Side-chain replacements in a minibinder against the ferric uptake regulation protein

The binder covered a mostly helical surface of the bacterial ferric uptake regulation protein, where tyrosine, alanine and methionine side chains lay among charged arginines and glutamates. The effects described here were not measured, but were assessed at the interfaces of computationally predicted structures.

Target sequence: MSSQKKQYIETLNQYLSTKGLKKTHQRDVICNIFFAPPHRHYRIEDILEKSRKEDSTISYATVYRTLMLLVEAGLATQRHFGKGQSLFESVASHHHDHLICTQCGVIIEFENDAIEKLQESVAKKHNFKLTNHKMELYGLCHKCK

Starting binder, 69 residues: PTQEEIDEFLDRFDELLEENGEPSDDLPEFDAEVEAFIRDGPDDPEERQREFEALLRELEELEAARRRR

The two are predicted to dock like this:
Amino acid sequence: MSSQKKQYIETLNQYLSTKGLKKTHQRDVICNIFFAPPHRHYRIEDILEKSRKEDSTISYATVYRTLMLLVEAGLATQRHFGKGQSLFESVASHHHDHLICTQCGVIIEFENDAIEKLQESVAKKHNFKLTNHKMELYGLCHKCK
Amino acid sequence: PTQEEIDEFLDRFDELLEENGEPSDDLPEFDAEVEAFIRDGPDDPEERQREFEALLRELEELEAARRRR
């Protein structure tokens, strides 16, 4: 288990304490899956399926709430692509740019040096010290267009 | 219902799931109702509130049943 994953779990537990919520074994299972490499974009159902292989009593409600707590704590981002349908991405995977299909939810990860350089030049032009960025391009994938 | 109200409901349900030493058949069925509400609940705010209030009543019944044990 990486030290980075341990740090994320500790950060969540501190957040839980501020809200009067308990750390639980089931939340630990969910977090270990969510932060494990390869860092992927997950639907709730993806996490639920994997979590139940380790603890078959894990409920949909517990997975949903745990992921929302991760978002509240700044450890995940949530992207909506339909009513009640969301993709969750860990903070560890934010360094990739994304093409997101609004129909089926497929995510194509990319990195482009020219785009990165343009982002840096825009920041420099405005006298910003760039520390982070998120770039998401929404559309329809090959199968959905 | 607001996301805060849903979050508080889910926190209460998590406590019930954790405290129940042996899960009853009712908990998986209730979880399926919660999933349906979150994923496919009605768009109309009044219908959505009514469904949420029904979920709250059922949670209260489950909590009360546990306290009697």
């Amino acid at each position: 288990m990486s030290s980075q994953k341990k740090q994320y779990i500790e950060t969540l537990n501190q957040y839980l304490s501020t809200k009067g919520l308990k750390k639980t074994h089931q939340r630990d299972v969910i977090c270990n899956i969510f932060f494990a490499p390869p860092h992927r974009h997950y639907r709730i159902e993806d996490i639920l399926e994997k979590s139940r292989k380790e603890d078959s009593t894990i409920s949909y409600a517990t997975v949903y709430r745990t992921l929302m707590l991760l978002v509240e704590a700044g450890l995940a981002t949530q992207r909506h692509f339909g009513k009640g349908q969301s993709l969750f991405e860990s903070v560890a995977s934010h360094h990739h740019d994304h093409l997101i299909c609004t129909q089926c939810g497929v995510i194509i990860e990319f990195e482009n040096d020219a785009i990165e350089k343009l982002q840096e030049s825009v920041a420099k032009k405005h006298n910003f010290k760039l520390t982070n960025h998120k770039m998401e391009l929404y559309g329809l994938c090959h199968k959905c267009k | 219902p607001t996301q805060e109200e849903i979050d508080e409901f889910l926190d209460r349900f998590d406590e019930l799931l954790e405290e129940n030493g042996e899960p009853s058949d009712d908990l998986p069925e209730f979880d399926a109702e919660v999933e349906a509400f979150i994923r496919d609940g009605p768009d109309d705010p009044e219908e959505r509130q009514r469904e949420f209030e029904a979920l709250l009543r059922e949670l209260e019944e489950l909590e009360a049943a546990r306290r009697r044990r």

On the binder's first helix, Leu10 lay against target Ala61, Tyr64 and Arg65, and Phe13 against Ala61. Binder Asp7 and Asp11 formed salt bridges with target Arg65, as did Asp14 with target Arg27. On the second helix, binder Asp31, Glu35 and Ile38 gathered around target Tyr60. Each trial was made from, and compared with, the best design so far, called the template. Replaced residues always belong to the binder.

1. Glu35 to Lys, Asp43 to Ser and Arg68 to Ala were predicted to be severely damaging. Glu35 had touched target Tyr60 near the like-charged Glu45, Asp43 had paired with target Lys83, and Arg68 had no lasting contact. Although lysine might have complemented target Glu45, the variant could not be placed reliably, and the starting design was kept.

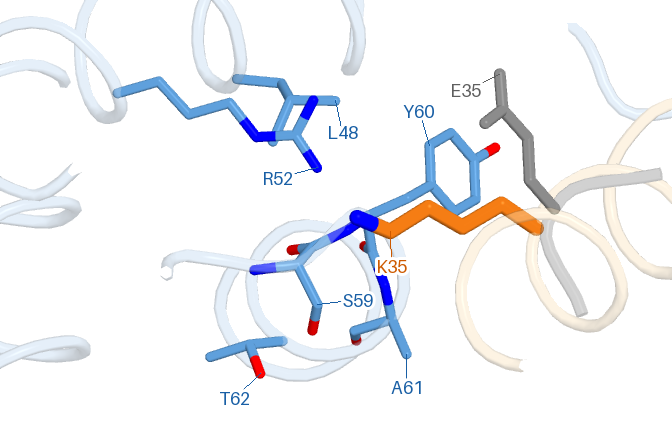
Glu35 to Lys, overlaid on the template's pose near target Arg52 and Tyr60, with the old side chain gray, the new one orange and target residues blue. Only one of the repeated predictions is pictured each time, with dashes for its possible hydrogen bonds; the text follows the consensus of the predictions, so the two can differ.

2. Gln3 to Lys, Glu19 to Ser, Glu35 to Asp and Asp43 to Trp scored far below the template. Gln3 had hydrogen-bonded to target Tyr64, and Glu19 had grazed target Lys22. Tryptophan could not preserve the salt bridge to target Lys83, but with the new binding mode uncertain, no single cause emerged.

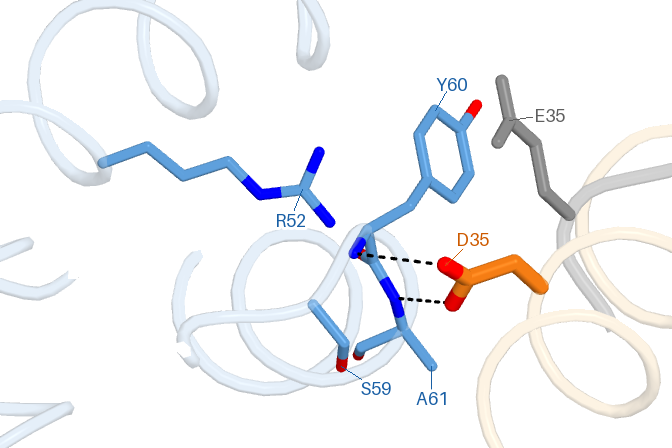
Glu35 to Asp, with target Arg52, Ser59, Tyr60 and Ala61.

3. For Asp7 to Pro, Asp11 to Glu and Glu35 to Val, the predicted effect was strongly negative. Both aspartates that had paired with target Arg65 were altered, and no dependable complex resulted. Proline, which lacks a backbone amide hydrogen, may also have disturbed the first helix.

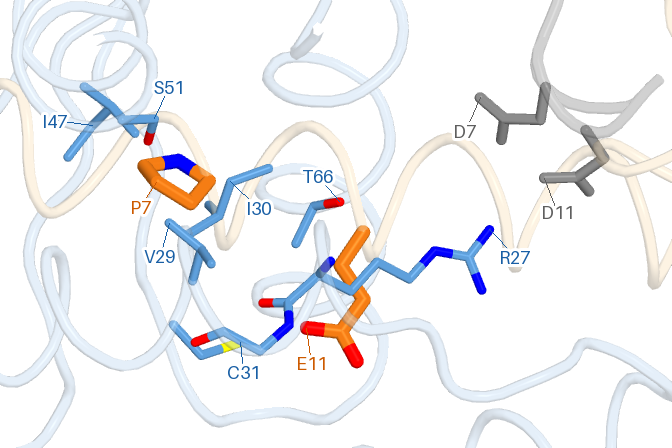
Asp7 to Pro and Asp11 to Glu on the template's pose, with target Arg27, Asp28 and Thr66.

4. Asp7 to Glu, Asp31 to Glu, Glu35 to Lys and Asp43 to Pro came out far behind in the prediction. Asp31 had hydrogen-bonded to the backbone of target Tyr60 and Ala61, at the start of a helix. Such bonds depend on reach, so glutamate may have been too long, although the new contacts were unresolved.

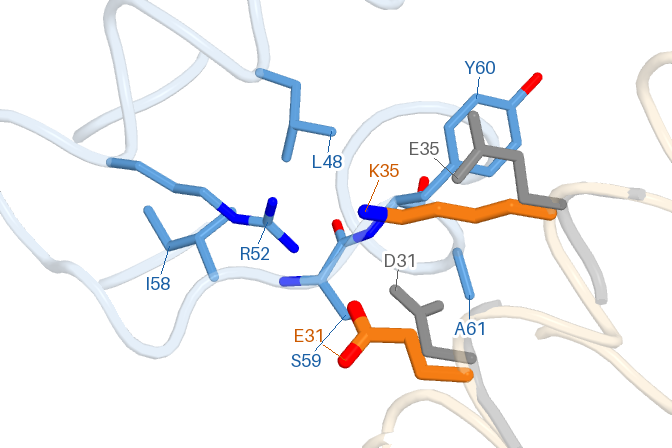
Asp31 to Glu and Glu35 to Lys on the template's pose, with target Ser59, Tyr60 and Ala61.

5. With Asp31 to Ala, Glu35 to Met and Arg48 to Gln, predicted binding was greatly reduced. Arg48 had made no consistent contact. The variant's position was uncertain, but alanine could not supply the side-chain hydrogen bonds of Asp31, a plausible contributor to the loss.

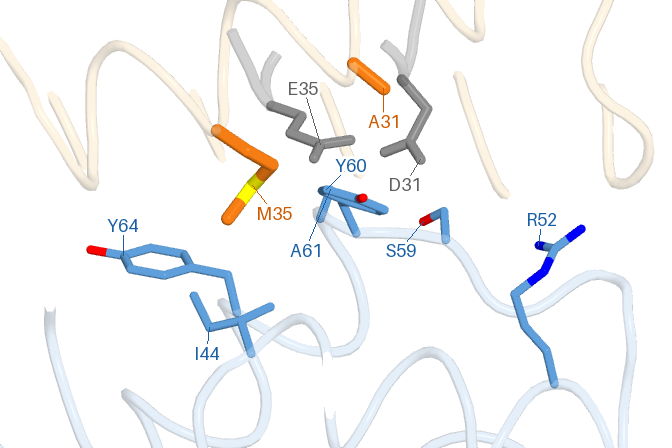
Asp31 to Ala and Glu35 to Met, with target Ser59, Tyr60 and Tyr64.

6. Glu35 to Lys, Ile38 to Leu and Gly41 to Asp scored far below the template. Lys35 still lay against target Tyr60, and Leu38, like isoleucine, met target Tyr60 and Tyr64. Asp41 rested on target His80, whereas glycine had brushed Lys83. These largely preserved contacts did not explain the decline.

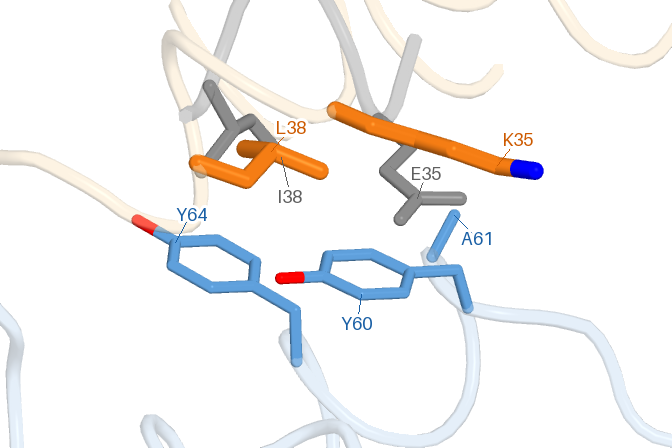
Ile38 to Leu and Glu35 to Lys, with target Tyr60, Ala61 and Tyr64.

7. Phe13 to Ala, Glu35 to Ser, Ile38 to Thr and Asp43 to Glu were predicted to be highly damaging. No trustworthy arrangement was obtained. Phe13 had covered target Ala61, and Ile38 had spanned target Tyr60 and Tyr64, so smaller side chains probably offered this patch less nonpolar surface.

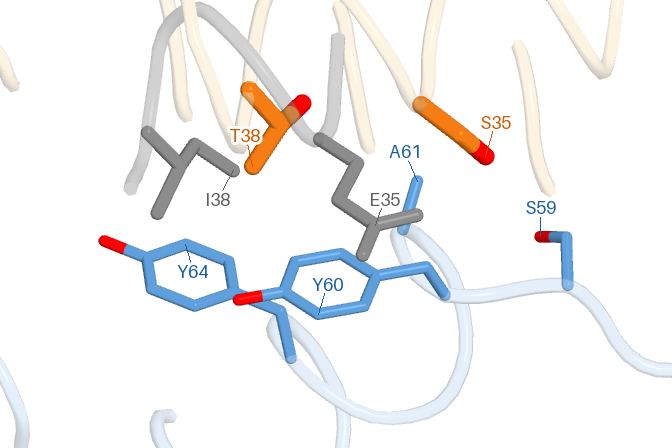
Ile38 to Thr and Glu35 to Ser, with target Tyr60, Ala61 and Tyr64.

8. Asp7 to Ser, Asp14 to Glu and Asp31 to Thr had a large negative predicted effect. Asp14 had engaged target Arg27 by charge and Thr62 by a hydrogen bond. Glutamate kept that charge, but the partners of target Arg65 and the Tyr60 backbone changed too, and the poorly defined complex could not separate these effects.

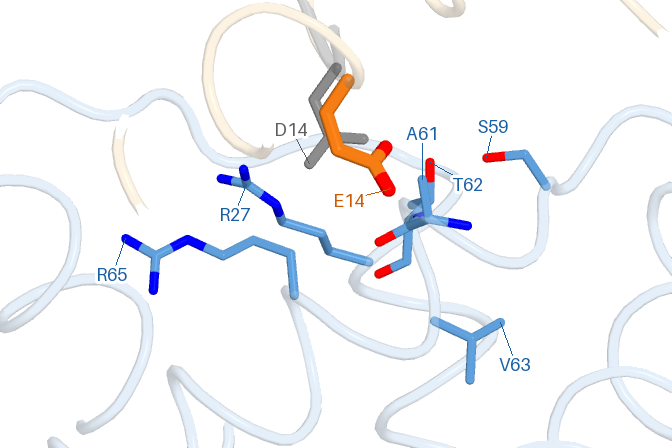
Asp14 to Glu on the template's pose, with target Arg27, Thr62 and Arg65.

9. Phe13 to Tyr, Asp14 to Pro and Pro42 to Leu fell far behind in the prediction. Pro42 had no regular partner on the target. Proline at position 14 removed the charge facing target Arg27 and may have distorted the helix, though no reliable placement was available to show this.

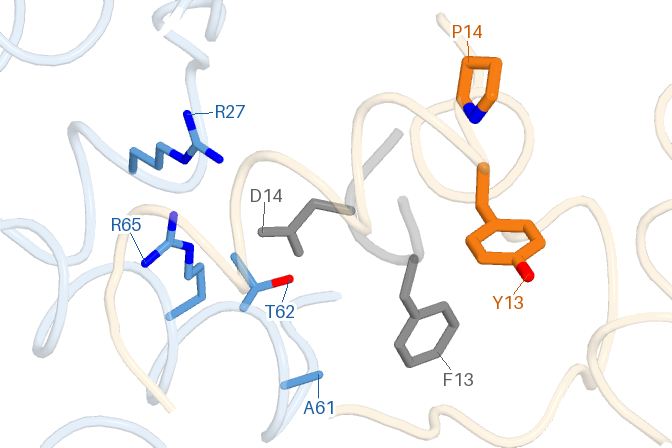
Asp14 to Pro and Phe13 to Tyr on the template's pose, with target Arg27, Ala61 and Thr62.

10. Asp7 to Phe, Arg39 to Gln and Arg66 to Tyr were predicted to be advantageous. Asp7 had paired with target Arg65 but sat close to the negative Glu72; phenylalanine lay against both, and against target Met68. Gln39 exchanged a salt bridge with target Glu45 for a hydrogen bond and also met Tyr60, while position 66 remained without stable contact. Binder Gln3 lost its bond to target Tyr64, and Leu10 its contact with target Ala61. Added packing and relief of charge repulsion may have outweighed these losses, although no replacement was tested alone. All three were carried into the new template.

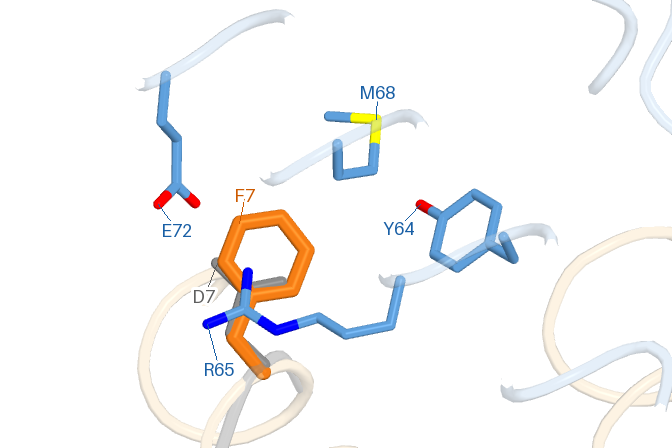
Asp7 to Phe, with target Tyr64, Arg65, Met68 and Glu72.

11. After Phe7 to Arg, Leu17 to Lys and Glu18 to Gln, predicted binding was sharply reduced. Leu17 had lightly touched target Ser59 and Thr62, and Glu18 had rested on Thr24. The new geometry was unclear, but exchanging the aromatic ring for a positive charge beside target Arg65 was plausibly unfavorable.

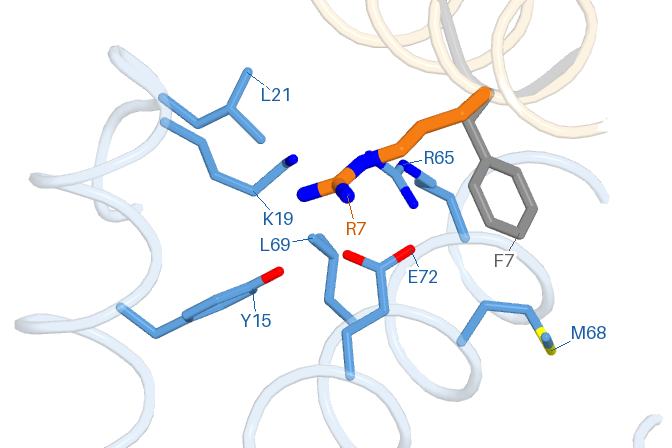
Phe7 to Arg on the template's pose, with target Arg65, Met68 and Glu72.

12. Phe7 to Ala, Leu10 to Gln and Glu35 to Gln scored far below the template. Phe7 and Leu10 had together covered target Tyr64, Arg65 and Met68. Shrinking one and making the other polar may have eroded this packing, and the variant found no well-defined position.

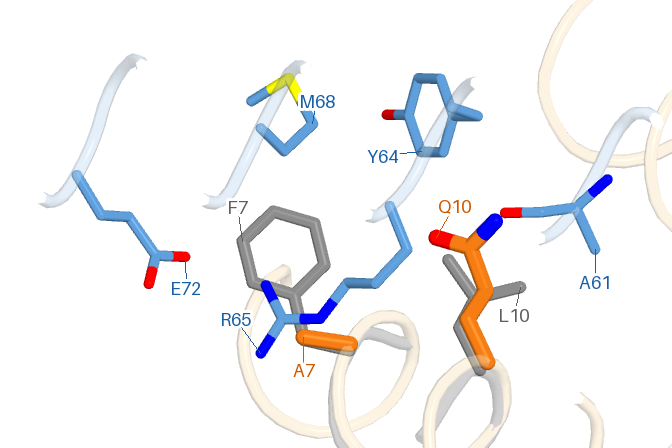
Phe7 to Ala and Leu10 to Gln on the template's pose, with target Tyr64, Arg65 and Met68.

13. For Asp14 to Ser, Glu35 to Ala, Glu51 to Gln and Phe52 to Leu, the predicted effect was strongly negative. Serine lacked the charge that had paired with target Arg27, and alanine offered little to target Tyr60. Positions 51 and 52 had no persistent target contact but might have affected the binder's fold. The modelled complex was too uncertain to distinguish these explanations.

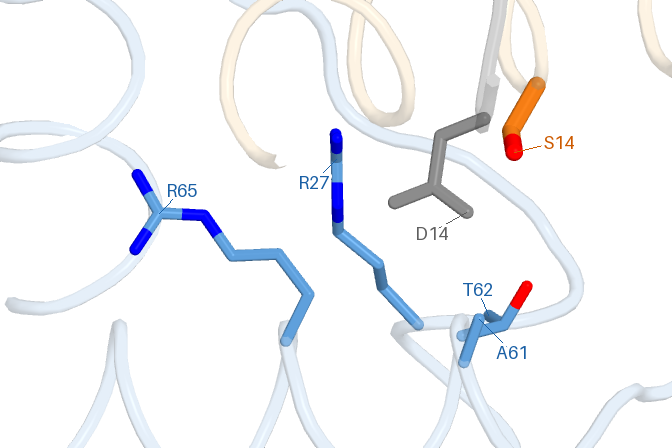
Asp14 to Ser, with target Arg27, Ala61, Thr62 and Arg65.

14. Leu10 to Asn, Asp14 to Leu, Glu22 to Asp and Asp43 to Leu were predicted to be very damaging. The acids that had paired with target Arg27 and Lys83 were removed, while Glu22 had only skimmed target Thr57. New contacts could not be assigned, but polar asparagine may have been a poor substitute for leucine against target Tyr64.

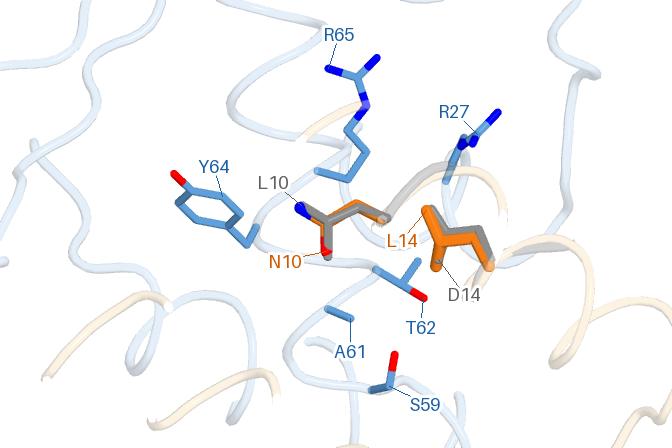
Asp14 to Leu and Leu10 to Asn on the template's pose, with target Arg27, Thr62 and Tyr64.

15. Leu10 to Ala, Glu22 to Tyr, Asp31 to Leu and Gln39 to His greatly reduced predicted binding. Gln39 had hydrogen-bonded to target Glu45, and whether histidine could do so was unresolved. Losing both the bulk of Leu10 and the backbone-binding carboxylate of Asp31 offered a likely explanation.

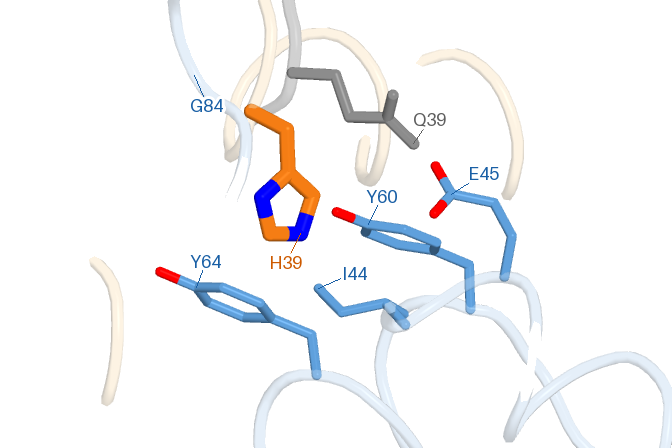
Gln39 to His on the template's pose, with target Glu45, Tyr60 and Tyr64.

16. Asp14 to Ile, Glu18 to Asp, Pro23 to Leu and Asp43 to Glu came out ahead in the prediction. Ile14 gave up the salt bridge to target Arg27 and the hydrogen bond to Thr62, and nestled against target Ala61, Thr62 and Arg65. Asp18 only grazed target Thr24 and Gln26, Glu43 did not retain the bridge to target Lys83, and position 23 still had no regular contact. Nonpolar packing at position 14 may have supplied the gain, but it was not isolated, and the similar leucine had been part of a large loss in trial 14. All four replacements were kept.

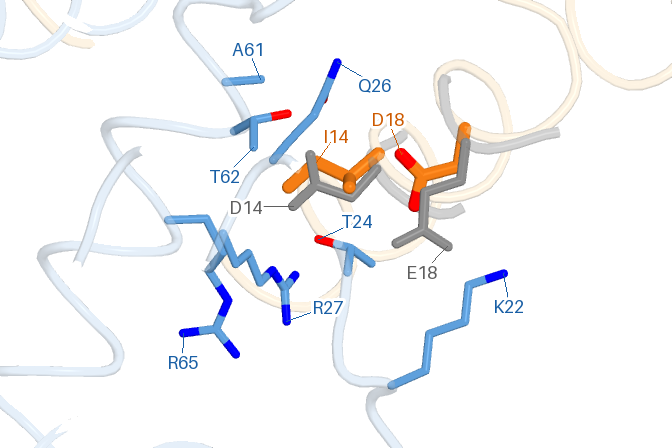
Asp14 to Ile and Glu18 to Asp, with target Thr24, Arg27, Ala61, Thr62 and Arg65.

The best design overall combined the replacements of trials 10 and 16. It scored above the starting design, and its interface was predicted with confidence.

Final binder: PTQEEIFEFLDRFIELLDENGELSDDLPEFDAEVEAFIQDGPEDPEERQREFEALLRELEELEAAYRRR

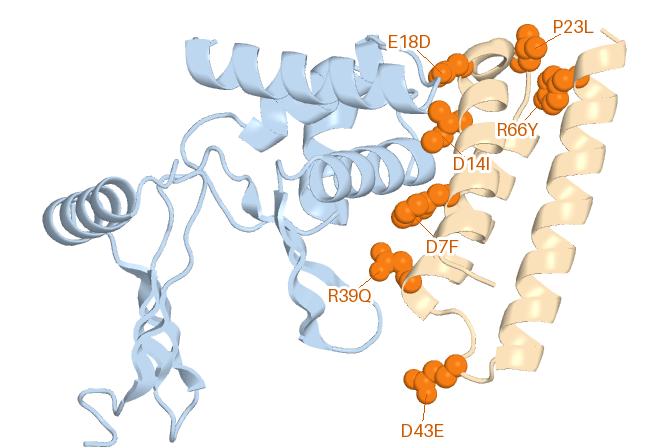
The whole final complex, with the target pale blue, the binder pale orange and side chains that differ from the start as orange spheres.

Overall, the predictions favored a nonpolar face on the binder's first helix: aromatic Phe7 against target Arg65, Met68 and Glu72, aliphatic Leu10 against Tyr64, Phe13 against Ala61, and branched Ile14 against Ala61, Thr62 and Arg65. Beside this face, acidic binder Asp11 kept its salt bridge with target Arg65. On the second helix, they favored the short carboxylate of Asp31 at the backbone of target Tyr60 and Ala61, hydrophobic Ile38 across target Tyr60 and Tyr64, and polar Gln39 at target Glu45. Binder Glu35 remained on target Tyr60 despite the nearby like charge; every variant that replaced it scored far lower, though always with other changes.

The predictions disfavored combinations that put proline into the contacting part of the first helix, made binder positions 10 or 38 smaller or polar, or replaced Asp31. The salt bridges to target Arg27 and Lys83 appeared dispensable in the final combination. Because every trial changed several residues, these preferences for individual positions remained inferences.